# Fitting a minibinder to the helices of PilH

On PilH from Planktothrix, the binder covers a patch made of two helices and a loop leading into the second. Hydrophobic side chains fill much of this surface, and acidic ones sit alongside them.

The target sequence: MSTSWSNFNSLPSTTILVVDDSPDILFLVEAILQGAGYHVKCAENGYIALDQVKDSPPDLVIVDVMMPGLSGYDVIQRICQNSELPFIPILVMTACSFFEVKQESKGEANGVIYKPIDIDELLNQVNMMLKIKQKKTEHQRCSTFREKSA

The starting design, a 70-residue minibinder: SRRLERFVARLPTPRDRRVGRIFVFVFSKVFEFVGNDPDRARAVLRRLRGLYTEDAQKIFDAIWEEVFGE

All structures and outcomes here come from computation, not from experiments. Each round makes one edit to the reference, meaning the best design so far, to give a ranked series of variants.

At the start, the binder's second helix lies across both target helices. Its third helix meets the target around Asp24 and Leu28, and the following loop runs beside target Pro116 to Asp118.

## The contact with target Asp24

The first round changes binder Arg47 to His, in the third helix. Modelled with the target, this variant seems to be a weaker binder. Arg47 rests against target Asp24 and forms a salt bridge with it, which the shorter, mostly neutral histidine would struggle to reproduce. That is only an inference, since the variant cannot be placed reliably on the target.

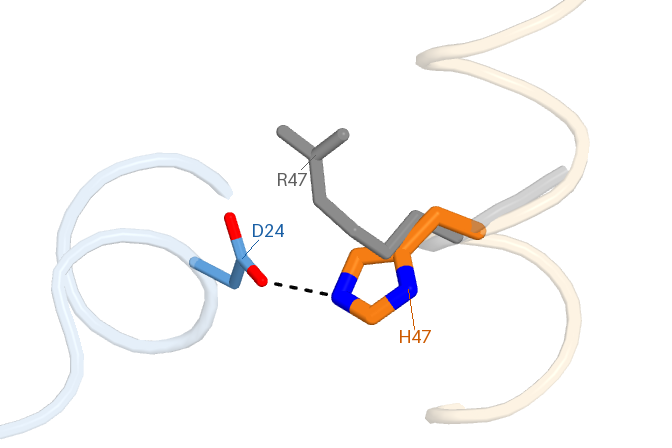
Arg47 to His beside target Asp24, with the old side chain in gray, the new one in orange and the target residue in blue. These views use one predicted model apiece and draw its polar contacts as dashes; the text counts only contacts that most of the models share.

With Arg47 to Lys, predicted affinity falls. Again the binding geometry is uncertain. Lysine keeps the positive charge, so arginine's reach or its broad hydrogen-bonding tip may be what suits target Asp24. Arg47 stays.

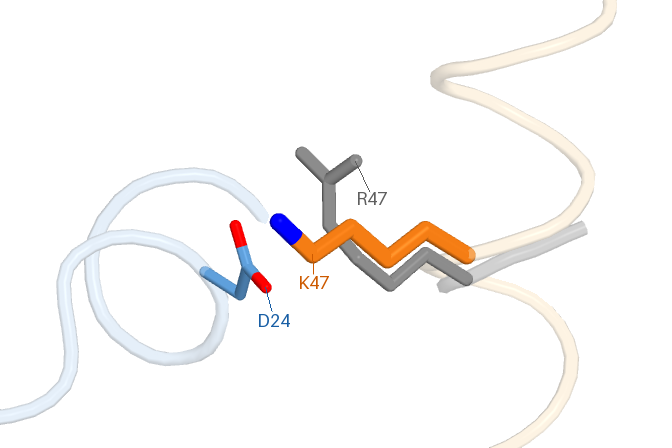
Arg47 to Lys, next to target Asp24.

## Across the paired helices

Glu32 to Met, in the binder's second helix, is likely a wash. Neither side chain keeps a lasting contact with the target. Binder Lys29 gains a hydrogen bond to target Gln34, with no evident benefit, and the edit is set aside.

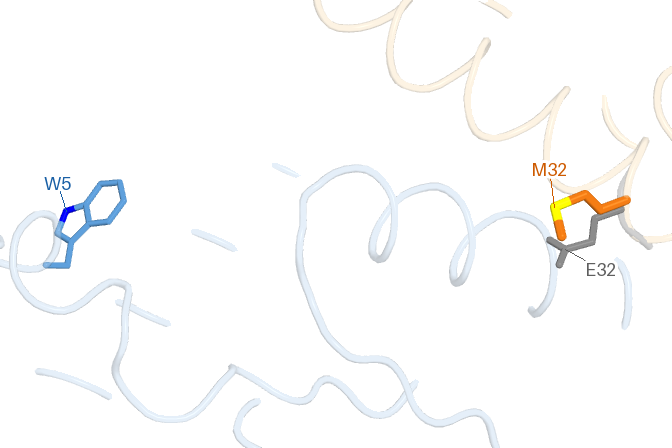
Glu32 to Met, shown with target Trp5.

Arg15 to Asn, earlier in the same helix, has no clear effect on predicted binding. Arginine lies against target Asp120 and pairs with its charge, while asparagine offers it a hydrogen bond. This salt bridge appears replaceable, though the reference is unchanged.

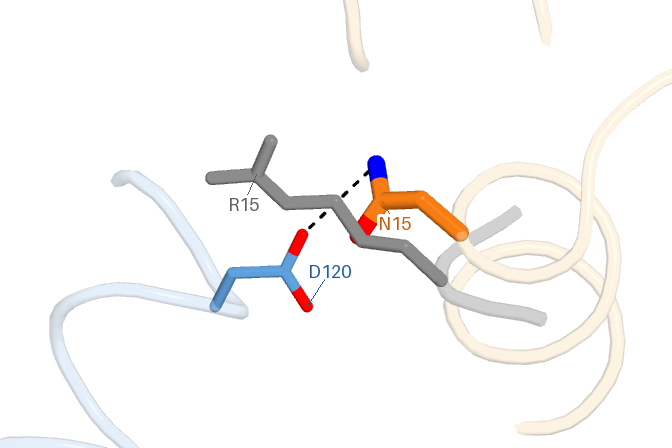
Arg15 to Asn, beside target Asp120.

After Leu48 to Tyr in the binder's third helix, computed binding is on par with the reference. Both side chains sit against target Asp24 and Phe27. There seems to be room for a ring, but it finds no new partner, and leucine remains.

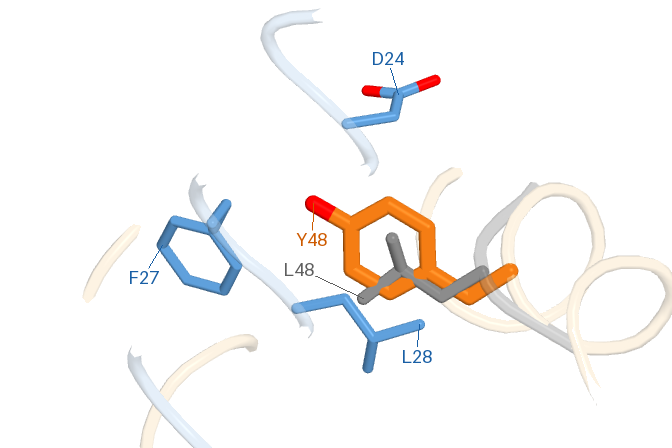
Leu48 to Tyr, with target Asp24, Phe27 and Leu28.

The Arg15 to Ala variant, modelled in the complex, seems no different as a binder. The salt bridge disappears and the small methyl group only grazes target Asp120, while binder Arg18 gains a hydrogen bond to target Asn124. The edit is not kept, but the charge at position 15 again looks dispensable.

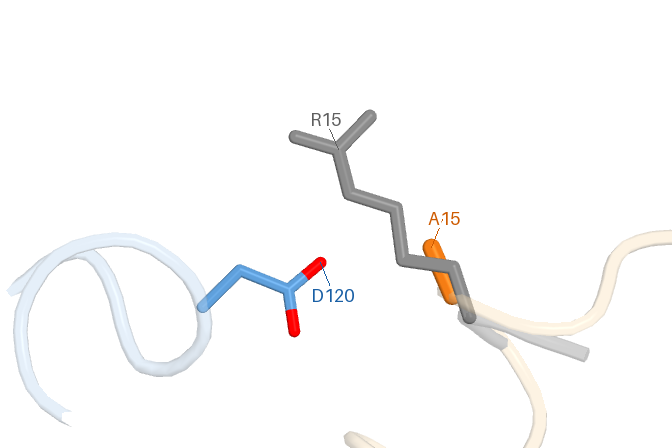
Arg15 to Ala, near target Asp120.

With Lys29 to Leu in the binder's second helix, expected affinity drops. Lysine lies against target Phe27, perhaps using its flexible carbon chain while leaving its charge in water. Branched leucine may fit less well, but the model gives no trustworthy arrangement to check. Lys29 is retained.

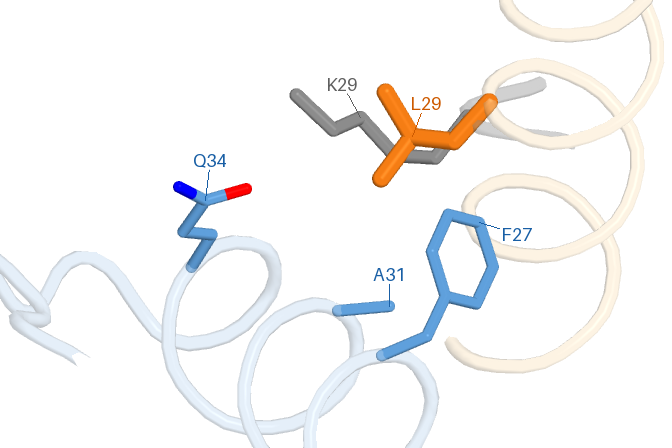
Lys29 to Leu, with target Phe27, Ala31 and Gln34.

Arg18 to Trp, also in the second helix, likely makes little difference. Arginine has no steady partner in the reference, whereas tryptophan reaches target Trp5 and Leu123. Meanwhile binder Val26 loses touch with target Leu28. Gain and loss may cancel, and the reference stands.

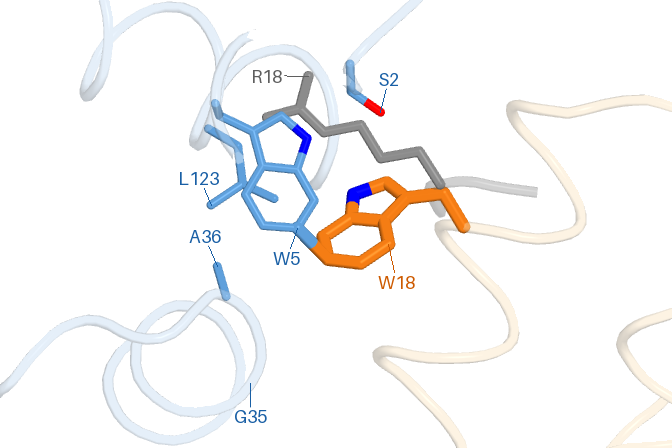
Arg18 to Trp, with target residues including Trp5 and Leu123.

Arg15 to Val greatly improves predicted binding and gives a new reference. Valine nestles against target Asp120 without a salt bridge, and binder Arg18 gains a hydrogen bond to target Asn124. Alanine also removes the charge and brings that bond, so neither change alone explains the gain. Valine's compact, branched shape may fill this spot better than arginine, asparagine or alanine does.

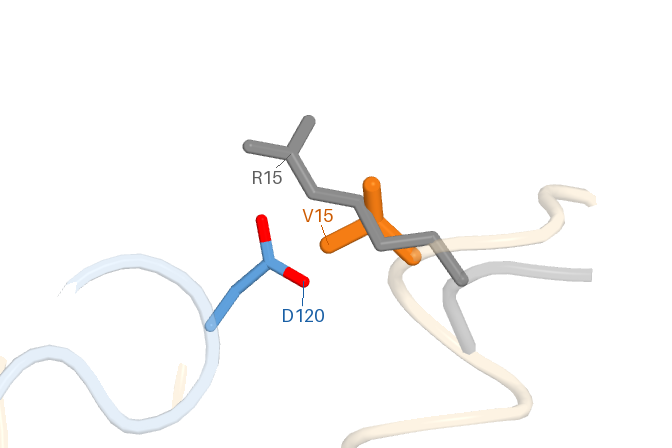
Arg15 to Val, beside target Asp120.

## Around target Phe27 and the loop

After Val44 to Leu in the binder's third helix, modelled binding is far better than that of the reference, and the edit is carried forward with Val15. Valine has no stable target contact, and leucine only brushes target Asp24, too little to explain so large a change. Leucine generally favors helices more than valine does, so it may steady this part of the binder.

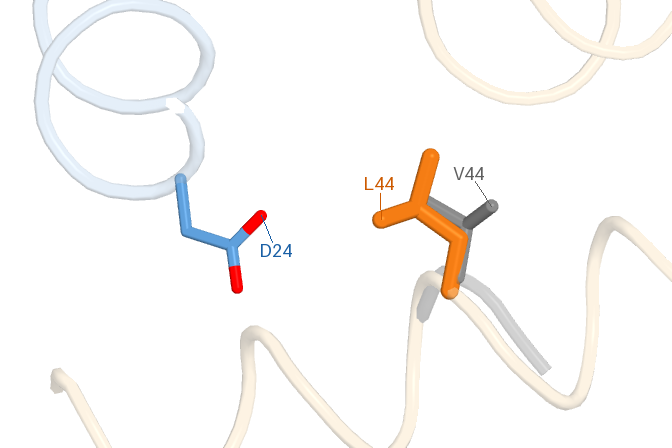
Val44 to Leu, near target Asp24.

The Leu51 to Pro variant, altered at the end of the third helix, appears to be a much weaker binder in the model. Leucine fits against target Asp24, Ile25 and Leu28, and its backbone hydrogen-bonds to that of target Ile117. Proline keeps none of this and merely skims target Asp118. Its ring restricts the backbone and removes the amide hydrogen, either of which could disrupt this junction.

The whole binder also shifts. Its Val15 and Arg18 lose their interactions with target Asp120, and Arg18 leaves target Leu123. Binder Val19 and Ile22 now meet target Trp5, and binder Lys29 meets target Phe27, apparently without making up the loss. Leu51 stays.

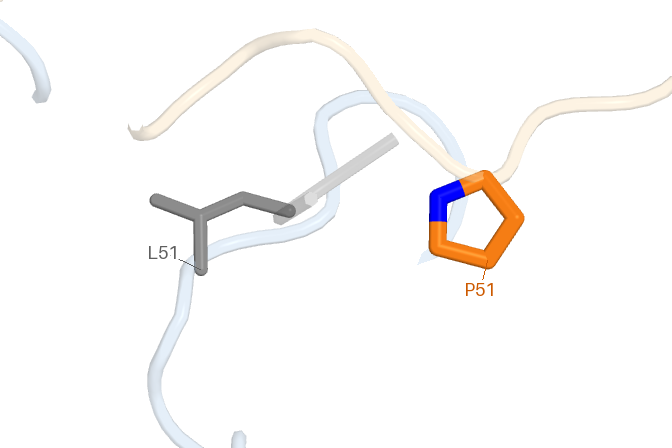
Leu51 to Pro, with the old binder laid onto the new pose.

With Phe33 to Tyr in the binder's second helix, predicted affinity stays about where it was. Either ring rests on target Phe27, and the added hydroxyl seems to contribute little. The reference keeps phenylalanine.

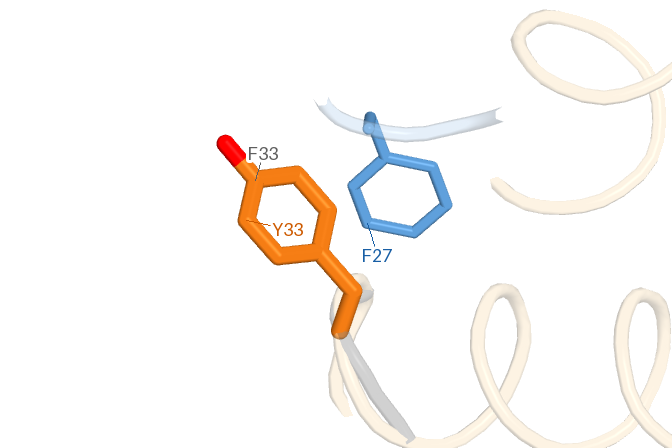
Phe33 to Tyr beside target Phe27, with the old binder superimposed on the new pose.

Glu54 to Pro is likely neutral for binding and is not adopted. Neither residue holds a target contact. This position begins the binder's fourth helix, a place where proline is often easy to accommodate.

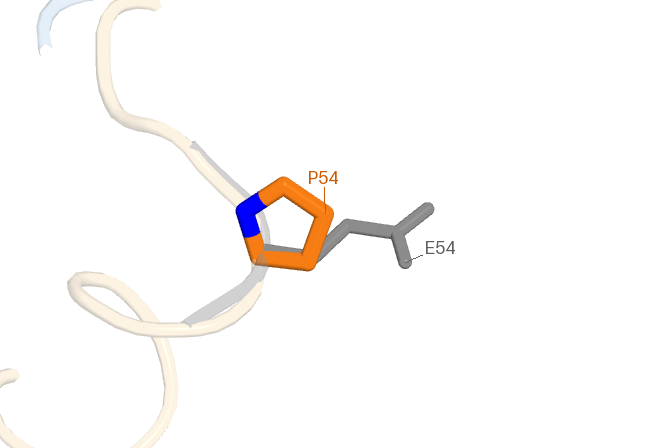
Glu54 to Pro in the binder.

Phe33 to Ile sharply weakens computed binding and is dropped. Isoleucine still touches target Phe27, and binder Lys29 gains a contact with that ring, so the contacts alone do not explain the result. Since phenylalanine and tyrosine perform alike, a flat aromatic face may be what matters here.

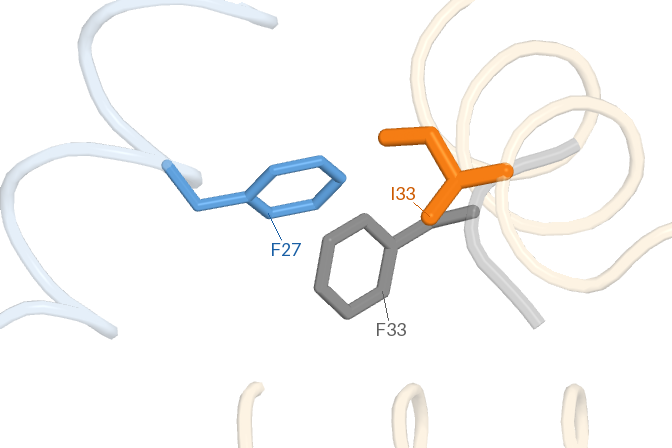
Phe33 to Ile, next to target Phe27.

After Leu51 to Trp, expected binding is worse than that of the reference. Tryptophan preserves the backbone bond to target Ile117 and the contacts with target Ile25 and Leu28, but trades target Asp24 for Lys115. Binder Val26 also loses target Leu28. The bulky ring probably fits less neatly, though the surviving backbone bond may explain why it costs less than proline. Leucine remains.

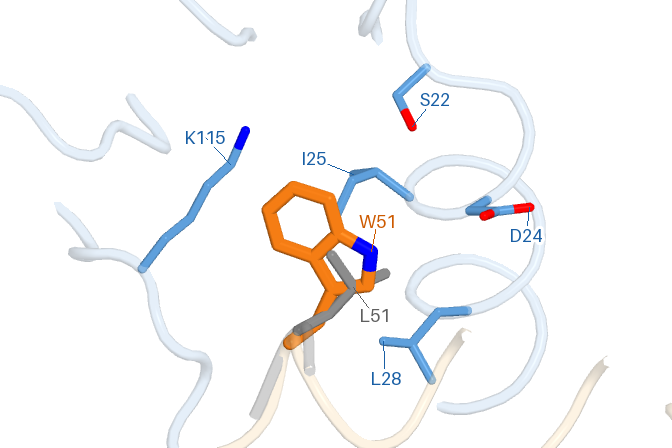
Leu51 to Trp, among target Ser22, Asp24, Ile25, Leu28 and Lys115.

The Tyr52 to Leu variant, changed in the loop after the binder's third helix, is modelled as a stronger binder and becomes the reference. Tyrosine touches target Leu28 and Ile119, while leucine keeps only Leu28. That target residue also gains binder Leu48 as a neighbor and loses binder Val26. The smaller side chain may let the third helix settle more comfortably.

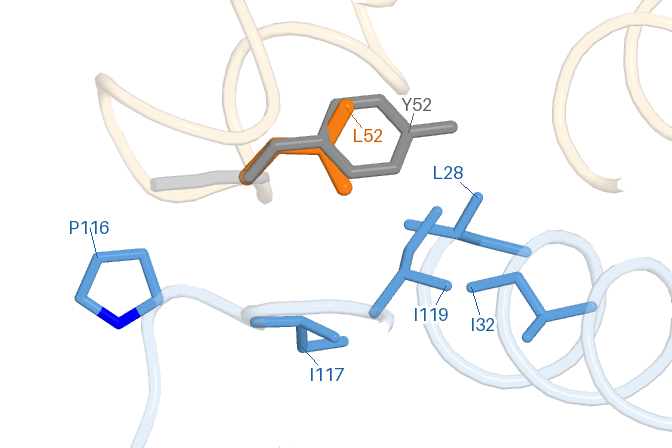
Tyr52 to Leu, with target Leu28, Ile32, Pro116, Ile117 and Ile119.

## The whole interface

The best design combines Arg15 to Val, Val44 to Leu and Tyr52 to Leu. It is predicted to bind far better than the start, and its interface is modelled with confidence.

Its sequence: SRRLERFVARLPTPVDRRVGRIFVFVFSKVFEFVGNDPDRARALLRRLRGLLTEDAQKIFDAIWEEVFGE

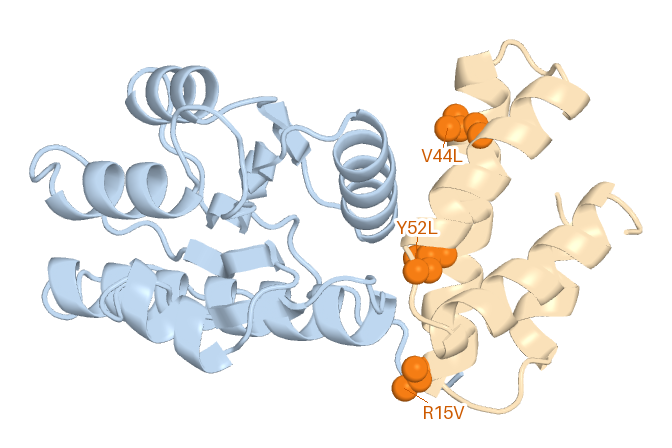
The final complex, with the target in pale blue, the binder in pale orange and side chains that differ from the start as orange spheres.

The predictions favor a largely hydrophobic binding face. Binder Val30, Phe33, Leu48 and, in this final model, Leu44 gather around target Phe27, while binder Leu48, Leu51 and Leu52 cover target Leu28. Binder Ile22 spans both target helices. Beside it, binder Val19 and Phe23 meet target Ile119, and binder Phe25 and Val26 meet target Ala31, although no round tests this group.

Polar contacts complete the modelled fit. Binder Arg47 pairs with target Asp24, and binder Arg18 reaches target Asp120 and Asn124. The backbones of binder Leu51 and Thr53 hydrogen-bond to that of target Ile117.

For a binder on this surface, the predictions favor valine at 15, lysine at 29, an aromatic ring at 33, arginine at 47, and leucine at 44, 51 and 52, with room for leucine or tyrosine at 48. They argue against histidine or lysine at 47, leucine at 29 and tryptophan at 51, and most strongly against isoleucine at 33 and proline at 51.